# Substitutions in a minibinder against a bacterial pyrophosphokinase

The target is bacterial 2-amino-4-hydroxy-6-hydroxymethyldihydropteridine pyrophosphokinase.

Target sequence: MSIFLGLGTNLGNRKNNLNKSILLLNNSEKLNILCKSKIYETSPMENLEQGYFLNQIIKIEFNGTLEDLFLCTQKVERKMGKLNQKIRYQPRIIDIDILSFNDFIVNTEKISVPHPKIKFRKFVLKPWTDIDSNYILPNSKMTIKEHLDNISDLTDEVREYK

Starting binder sequence: MSIYEEMEIKMDEMERLIKNDELDDAQNVFEQLKRHIREVTEGDVPFDEERFARILRRLKRLAKRLRRKQRRQRRRQ

Folding the sequences together gives this model.
């Protein structure tokens, strides 16, 4: 049973935002943090007004439905100041994605797991290798490491944030 | 015009520039394509997974060709 969340932030005290989001997630009676990746930084090349993103992956245990987890993540985002969910290309205090939920393959208007963009996102794949580089998503034949290698030099650099 | 159509047109241009040894211009188009990739993966554009995967496969081949020619050009200098 494996549940993975992706955390991202590019506004304010970014490391504090990641830590606060984890504390708020763990405040749920149904959710336990099993492990966390290192924190990684990605620099956006074309928009100097946006700060650099920090990304982190966490593995969790959750005693609830996929829909319960989605509501949980939405509540944490709101508490941290995600006031307008429809604004595009805006800096975000925190962004919490459900990357995978056990062996589920679900595609609805609100929820898609495994997240459809995992295999194209170095800022997801690189941190995930800290937790389980050999993990195979239920809708894939490739490991996380193999997906990471597959996207080579086509995306922005992703470096450990210290 | 969709972002995927824009990327496909730019890959045609990149390929033409590589073929004609316009390597600096080809590099510039490649950098533009990398920005489009970011927009698809991080933005709110409609996501077409299969088309995007095909674009990335082609772009990887073009990038390899560009790097190979750039290495040869540097050795001539």
């Amino acid at each position: 049973m494996s549940i993975f969340l992706g955390l991202g932030t590019n506004l304010g005290n970014r490391k504090n935002n990641l830590n606060k989001s984890i504390l708020l997630l763990n405040n749920s009676e149904k959710l336990n943090i099993l492990c966390k990746s290192k924190i990684y930084e990605t620099s956006p090349m074309e928009n100097l007004e946006q700060g650099y993103f920090l990304n982190q992956i966490i593995k969790i245990e959750f005693n609830g439905t996929l829909e319960d987890l989605f509501l949980c993540t939405q509540k944490v985002e709101r508490k941290m100041g995600k006031l307008n969910q429809k604004i595009r290309y805006q800096p975000r205090i925190i962004d919490i994605d459900i990357l995978s939920f056990n062996d589920f393959i679900v595609n609805t208007e609100k929820i898609s797991v495994p997240h459809p963009k995992i295999k194209f996102r170095k800022f997801v794949l690189k941190p995930w290798t800290d937790i389980d580089s050999n993990y195979i998503l239920p809708n894939s034949k490739m490991t996380i490491k193999e997906h990471l290698d597959n996207i080579s030099d086509l995306t922005d650099e992703v470096r450990e944030y210290k | 015009m969709s972002i995927y159509e824009e990327m496909e047109i730019k890959m045609d241009e990149m390929e033409r520039l590589i073929k004609n040894d316009e390597l600096d211009d080809a590099q510039n188009v490649f950098e533009q394509l990398k920005r489009h990739i970011r927009e698809v993966t991080e933005g709110d554009v409609p996501f077409d997974e299969e088309r995007f995967a095909r674009i990335l496969r082609r772009l990887k081949r073009l990038a390899k060709r560009l790097r190979r020619k750039q290495r040869r050009q540097r050795r001539r200098q």

Each reported effect comes from modelling the complex, so structures and outcomes alike are computed, not measured.

1. With I to V at position 37, T to Q at position 41, V to M at position 45 and F to W at position 47, the binder is predicted to bind far less tightly than its parent, the starting design. No reliable pose emerges. In the parent, T41 and F47 both lie against target F120, so larger side chains may crowd that ring.

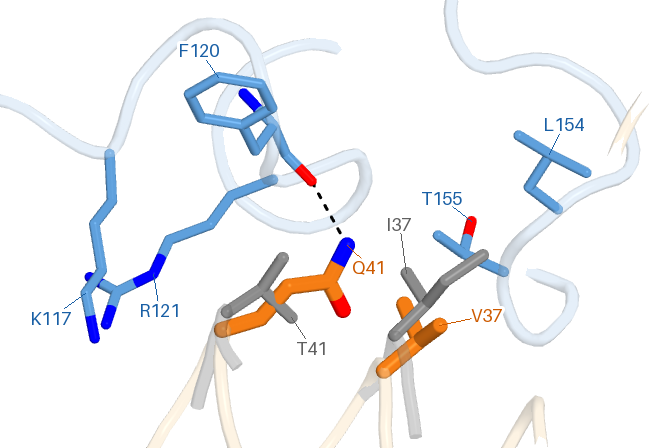
T41Q and I37V near target K117, F120, R121 and L154, with old side chains gray, new ones orange and target residues blue. Each close-up shows one of several predicted models, with close polar atoms joined by dashes; only those that persist from model to model count as bonds in the text.

2. Should R to I at position 38 and E to Q at position 49 be made, predicted recognition of the target deteriorates. R38 rests on target M45 and pairs with D156, whereas I38 only grazes D156. Q49 still meets target K119 and F120 but gives up the salt bridge to K119. Losing two charge pairs is the likely cost.

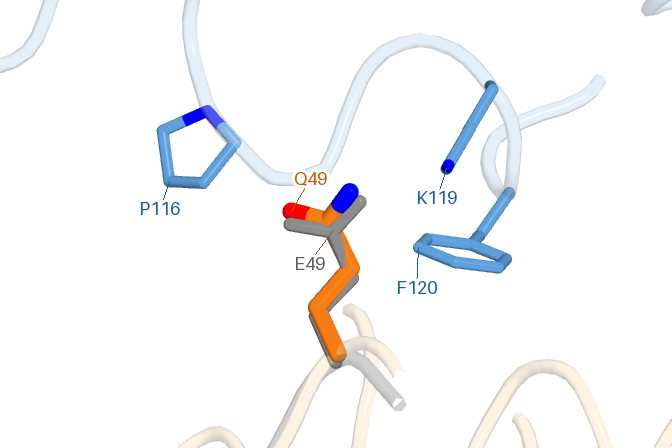
E49Q beside target P116, K119 and F120.

3. E to L at position 31, R to K at position 35, R to E at position 38 and F to I at position 52: probable severe impairment, with no dependable pose. E38 would bring an acid to target D156, and I52 removes an aromatic partner of target F120. Either could contribute.

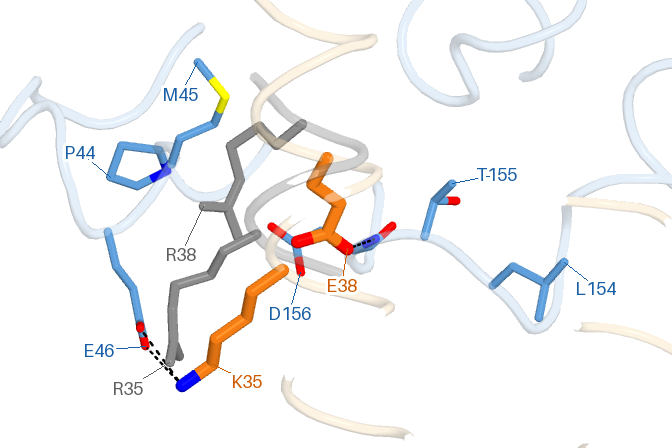
R38E and R35K near target M45, E46 and D156.

4. Carrying R to K at position 38 and T to A at position 41, the binder is expected to attach more firmly, and this variant becomes the parent. On helix 2, K38 keeps arginine's contacts with target M45 and D156 and adds hydrogen bonds to the side chain and backbone of target S43. A41 still touches target F120 and bonds through the backbone to R121. Lysine's compact charged tip may fit better, though alanine could share the credit.

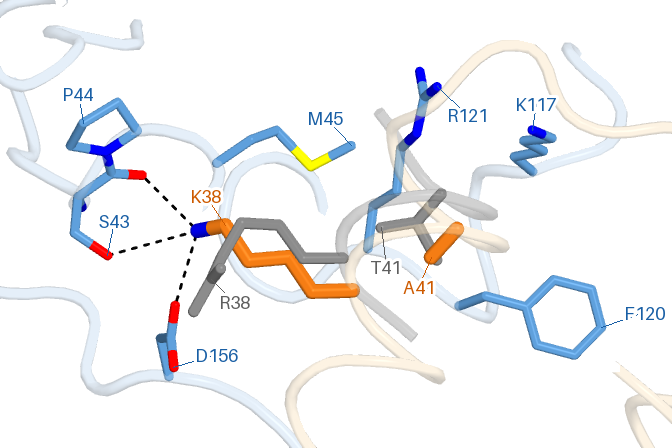
R38K and T41A with target S43, M45, F120, R121 and D156.

5. Combining I to Q at position 37, K to E at position 38, D to A at position 44 and F to S at position 52 yields a far weaker predicted grip. The model cannot place the binder with confidence. Plausible causes include the reversed charge facing target D156 and polar replacements beside hydrophobic target F120 and L154.

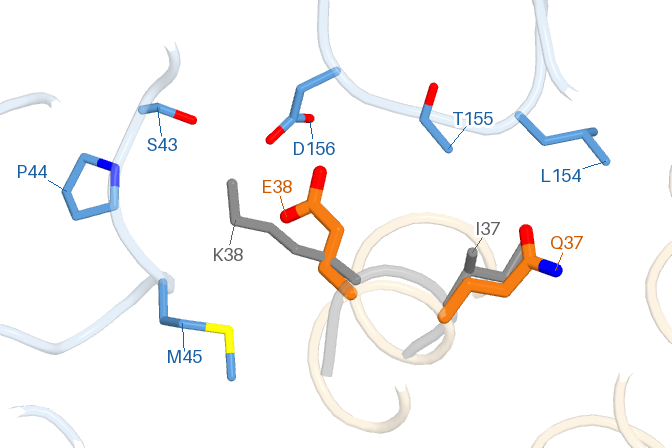
K38E and I37Q laid onto the parent's pose near target S43, M45, L154 and D156.

6. The variant with A to S at position 53 and L to I at position 56 is predicted to bind more tightly and is carried forward. On helix 3, I56 spans target F120 and L154 as leucine does, while S53 makes faint new contact with target K119 and F120. Binder I37 now settles against target L154, and binder K60 against N150, suggesting that the helices seat more closely.

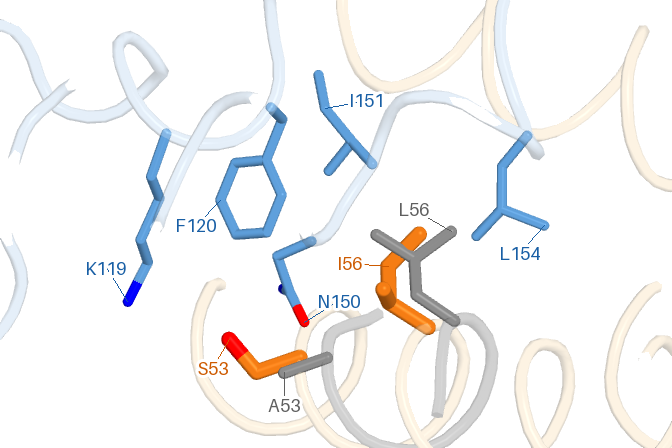
L56I and A53S near target K119, F120 and L154.

7. Should the binder take R to H at position 35, F to I at position 52, L to Y at position 59 and R to F at position 67, modelled recognition deteriorates sharply. No trustworthy pose remains. The substitutions remove the arginines paired with target E46 and D153 and alter the packing partners of target F120 and L154, so no single cause stands out.

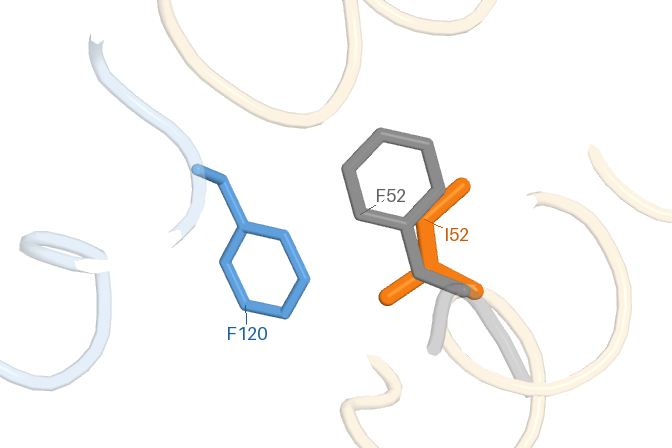
F52I beside target F120.

8. K to R at position 38, V to P at position 40, I to K at position 56 and R to M at position 67: probable major impairment, without a credible pose. Proline may distort helix 2 where its backbone bonds to target K117, and K56 would put a charge between hydrophobic target F120 and L154. R38 is a weaker suspect, since the starting design accommodates it.

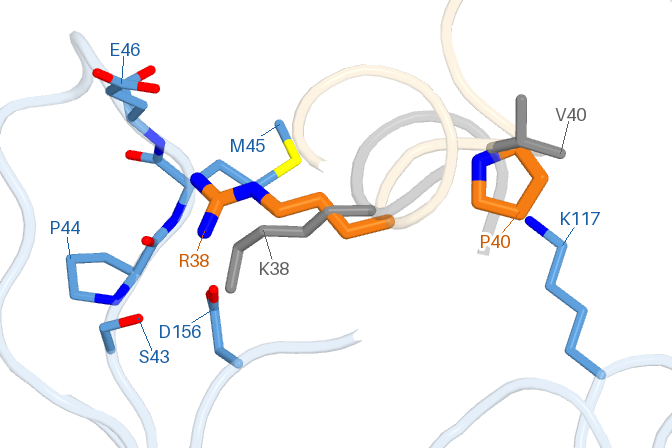
K38R and V40P laid onto the parent's pose near target S43, M45, K117 and D156.

9. Carrying K to M at position 38 and K to S at position 60, the binder is expected to attach less firmly. M38 touches target M45 and T155 but cannot supply the S43 hydrogen bond or D156 salt bridge. S60 loses the bond to the backbone of target N150 and scarcely reaches N150 or L154. Both sites appear to benefit from a long side chain with a polar tip.

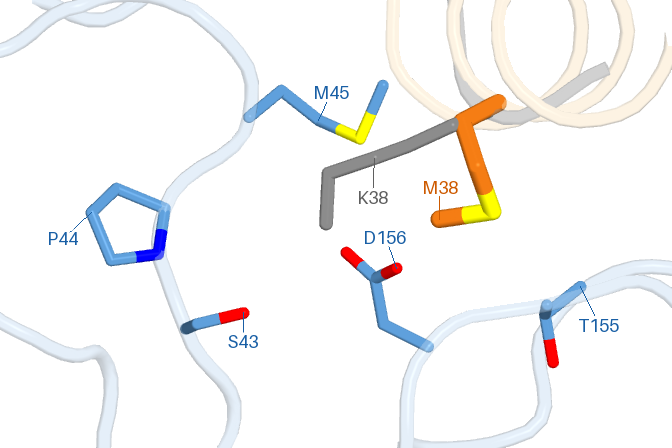
K38M among target S43, M45, T155 and D156.

10. Substituting A to Q at position 41 and E to Y at position 42 gives a much looser predicted grip. Q41 trades packing on target F120 for a hydrogen bond to its backbone, and Y42 meets target F123 as glutamate does. Binder K38 loses its bond to target S43, and binder G43 its bond to K117. The added bulk may displace the end of helix 2.

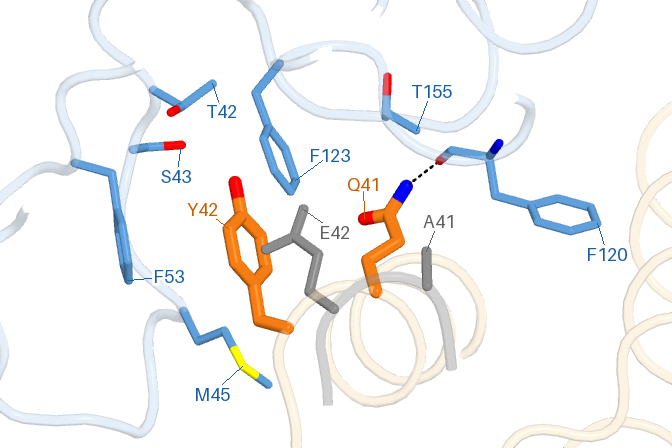
A41Q and E42Y near target S43, F120 and F123.

11. With R to Y at position 35, A to L at position 41, E to R at position 42 and E to M at position 49, the complex is predicted to be far weaker. L41 keeps alanine's contacts, and R42 gains a hydrogen bond to target T42 and contact with target F53. However, Y35 and M49 forfeit the salt bridges to target E46 and K119, and binder K38 lets go of target S43. These losses seem to outweigh the gains.

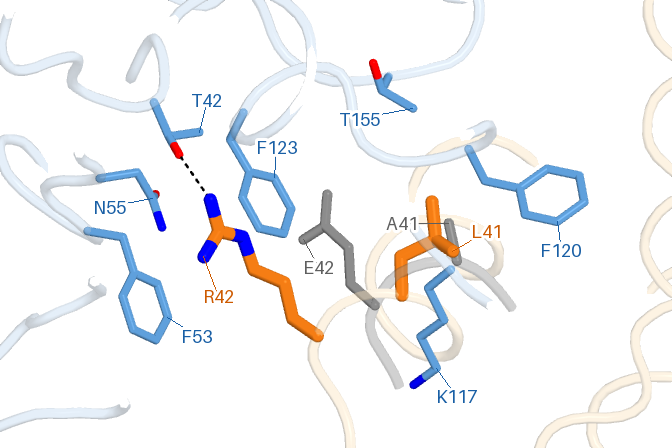
A41L and E42R near target T42, F53, F120 and F123.

12. Should F to L at position 47, L to A at position 59, K to R at position 60 and A to Y at position 63 be made, predicted recognition improves, giving the next parent. In the loop, L47 still covers target P116, K117 and F120, and binder V45 gains a backbone bond to K117. A59 stays against target L154, R60 bonds to target N150 but leaves L154, and Y63 adds packing on target D153. The smaller residues may ease the fit while tyrosine extends it, but their contributions cannot be separated.

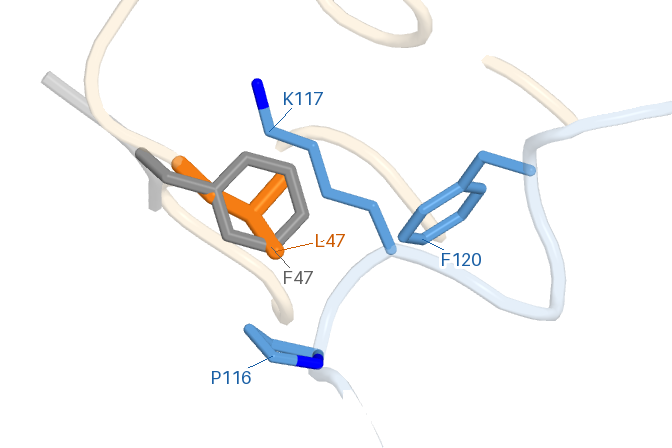
F47L against target P116, K117 and F120.

13. E to Q at position 42 and E to D at position 49: probably a wash, so the parent stays. Q42 retains contact with target F123, suggesting that charge is dispensable there. The shorter D49 stops packing on target K119 and F120 but preserves the K119 salt bridge, which may be the more valuable interaction.

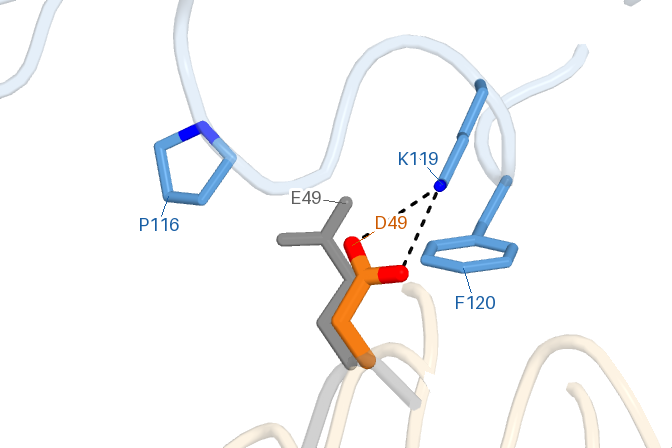
E49D near target K119 and F120.

14. Carrying K to L at position 38 and R to S at position 60, the binder is expected to hold less firmly. L38 lies against target M45, T155 and D156, without lysine's salt bridge or its hydrogen bonds to target S43 and P44. S60 no longer reaches target N150. As in variant 9, the two positions change together, so the penalty cannot be divided between them.

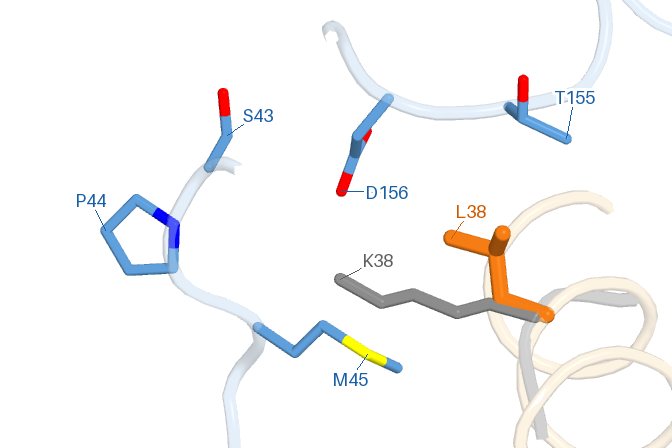
K38L among target S43, P44, M45 and D156.

15. Introducing I to V at position 18, A to T at position 41, I to L at position 56 and A to L at position 59 yields a weaker predicted grip. Position 18 lies outside the interface, and the other three return to their starting residues with the same target partners. Yet binder I37 loses its packing on target L154, and binder V45 its bond to K117, which hints at a subtle change in seating.

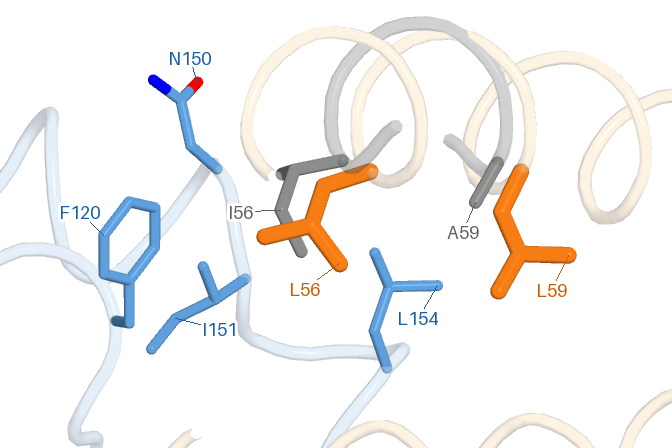
I56L and A59L near target F120 and L154.

16. The variant with K to R at position 34 and V to I at position 45 is predicted to bind less tightly. R34 still touches target L154, and I45 keeps the backbone bond to target K117. Binder I37 again comes away from L154, perhaps nudged by the larger arginine, but the contacts explain little else.

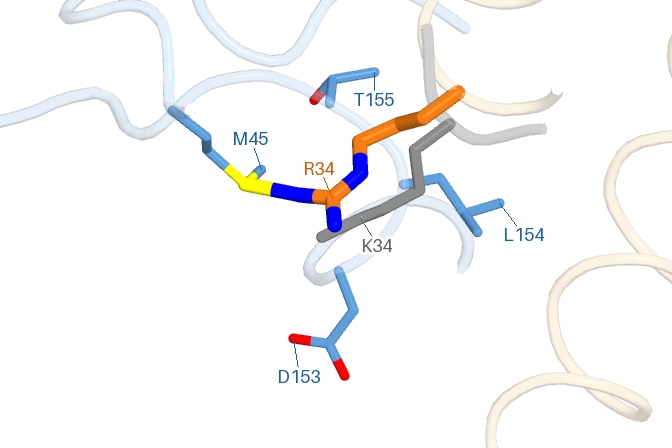
K34R beside target D153, L154 and T155.

17. Should E to K at position 42, V to A at position 45, I to A at position 56 and R to F at position 60 be made, predicted recognition falls steeply. The model settles on no convincing pose. A56 could leave a gap between target F120 and L154, and F60 cannot reproduce arginine's hydrogen bond to target N150.

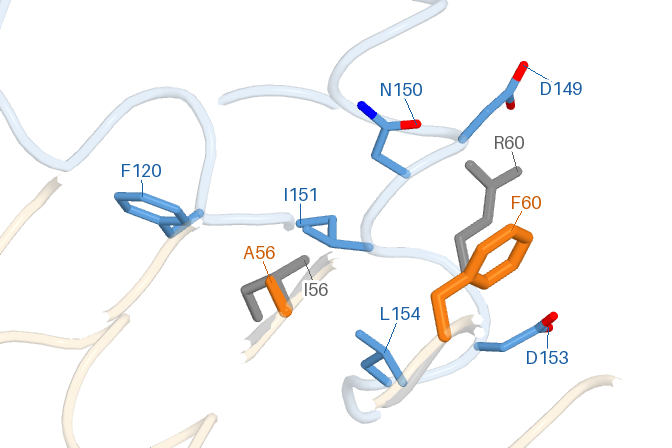
R60F and I56A laid onto the parent's pose near target F120, N150 and L154.

18. S to A at position 53 and I to L at position 56: probable impairment. A53 brushes only target F120, no longer K119, while L56 has the same partners as isoleucine. Binder I37 and K38 lose their packing on target L154 and M45, respectively. This reverses variant 6 and supports S53 with I56 as a pair, possibly because branching close to the backbone helps position the helices.

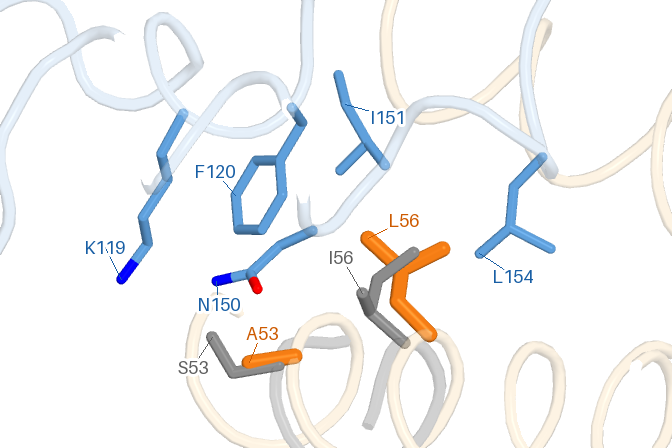
I56L and S53A near target K119, F120 and L154.

19. Carrying V to W at position 40, A to D at position 41, S to D at position 53 and R to I at position 60, the binder is expected to attach far less firmly. W40 adds packing on target K117 and F120, while D41 and D53 form salt bridges to target R121 and K119. However, position 41 leaves F120, I60 cannot hydrogen-bond to target N150, and binder I37, K38 and E42 lose their packing on target L154, M45 and F123. The new contacts apparently come at the expense of the wider fit.

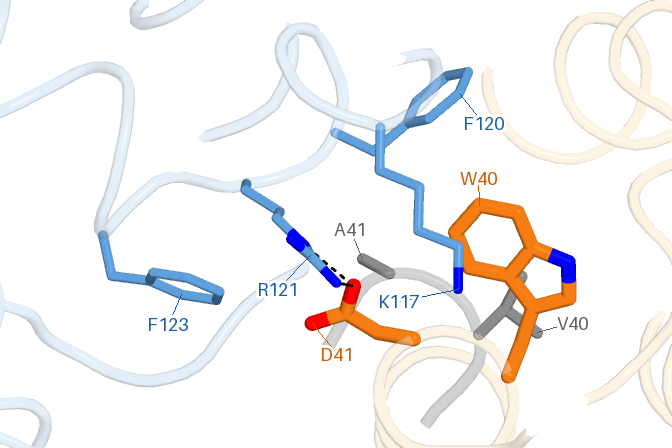
A41D and V40W near target K117, F120 and R121.

The best design overall is variant 12, which also carries the substitutions of variants 4 and 6. Its modelled interface is confident, and it is predicted to bind far better than the starting design.

Final binder sequence: MSIYEEMEIKMDEMERLIKNDELDDAQNVFEQLKRHIKEVAEGDVPLDEERFSRIIRRARRLYKRLRRKQRRQRRRQ

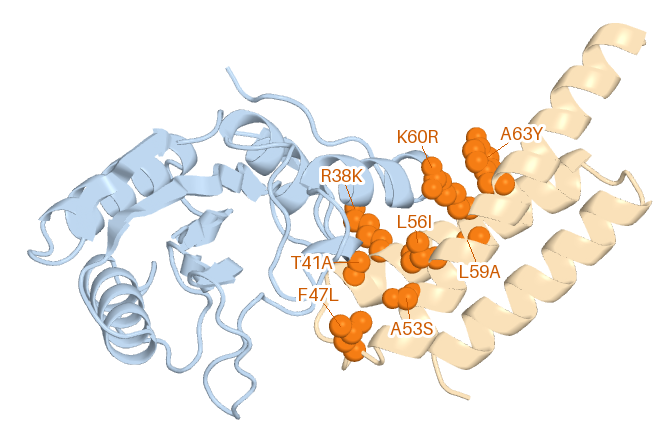
The final complex, with the target pale blue, the binder pale orange and side chains that differ from the start as orange spheres.

The predictions favor close hydrophobic packing around target F120 and L154. Binder A41, L47 and F52 meet F120, binder F30, K34, I37 and A59 meet L154, and I56 spans both. A small residue is favored at position 41, and isoleucine at 56 together with serine at 53. Every variant that replaces F52 loses its pose, although always alongside other substitutions.

Around this core, the predictions favor lysine at binder position 38 for target S43, P44 and D156, arginine at 35 for target E46, and an acid at 49 for target K119. Position 60 suits a long hydrogen-bond donor facing target N150, and tyrosine fits at 63 against target D153. The backbone from binder positions 40 to 45 should stay placed to bond with target K117 and R121.

The predictions argue against an acidic or nonpolar residue at 38, bulk at 41, a charge or a very small side chain at 56, and serine at 60, though all of these are seen only in combinations. They also disfavor adding contacts at the cost of the existing packing and hydrogen bonds.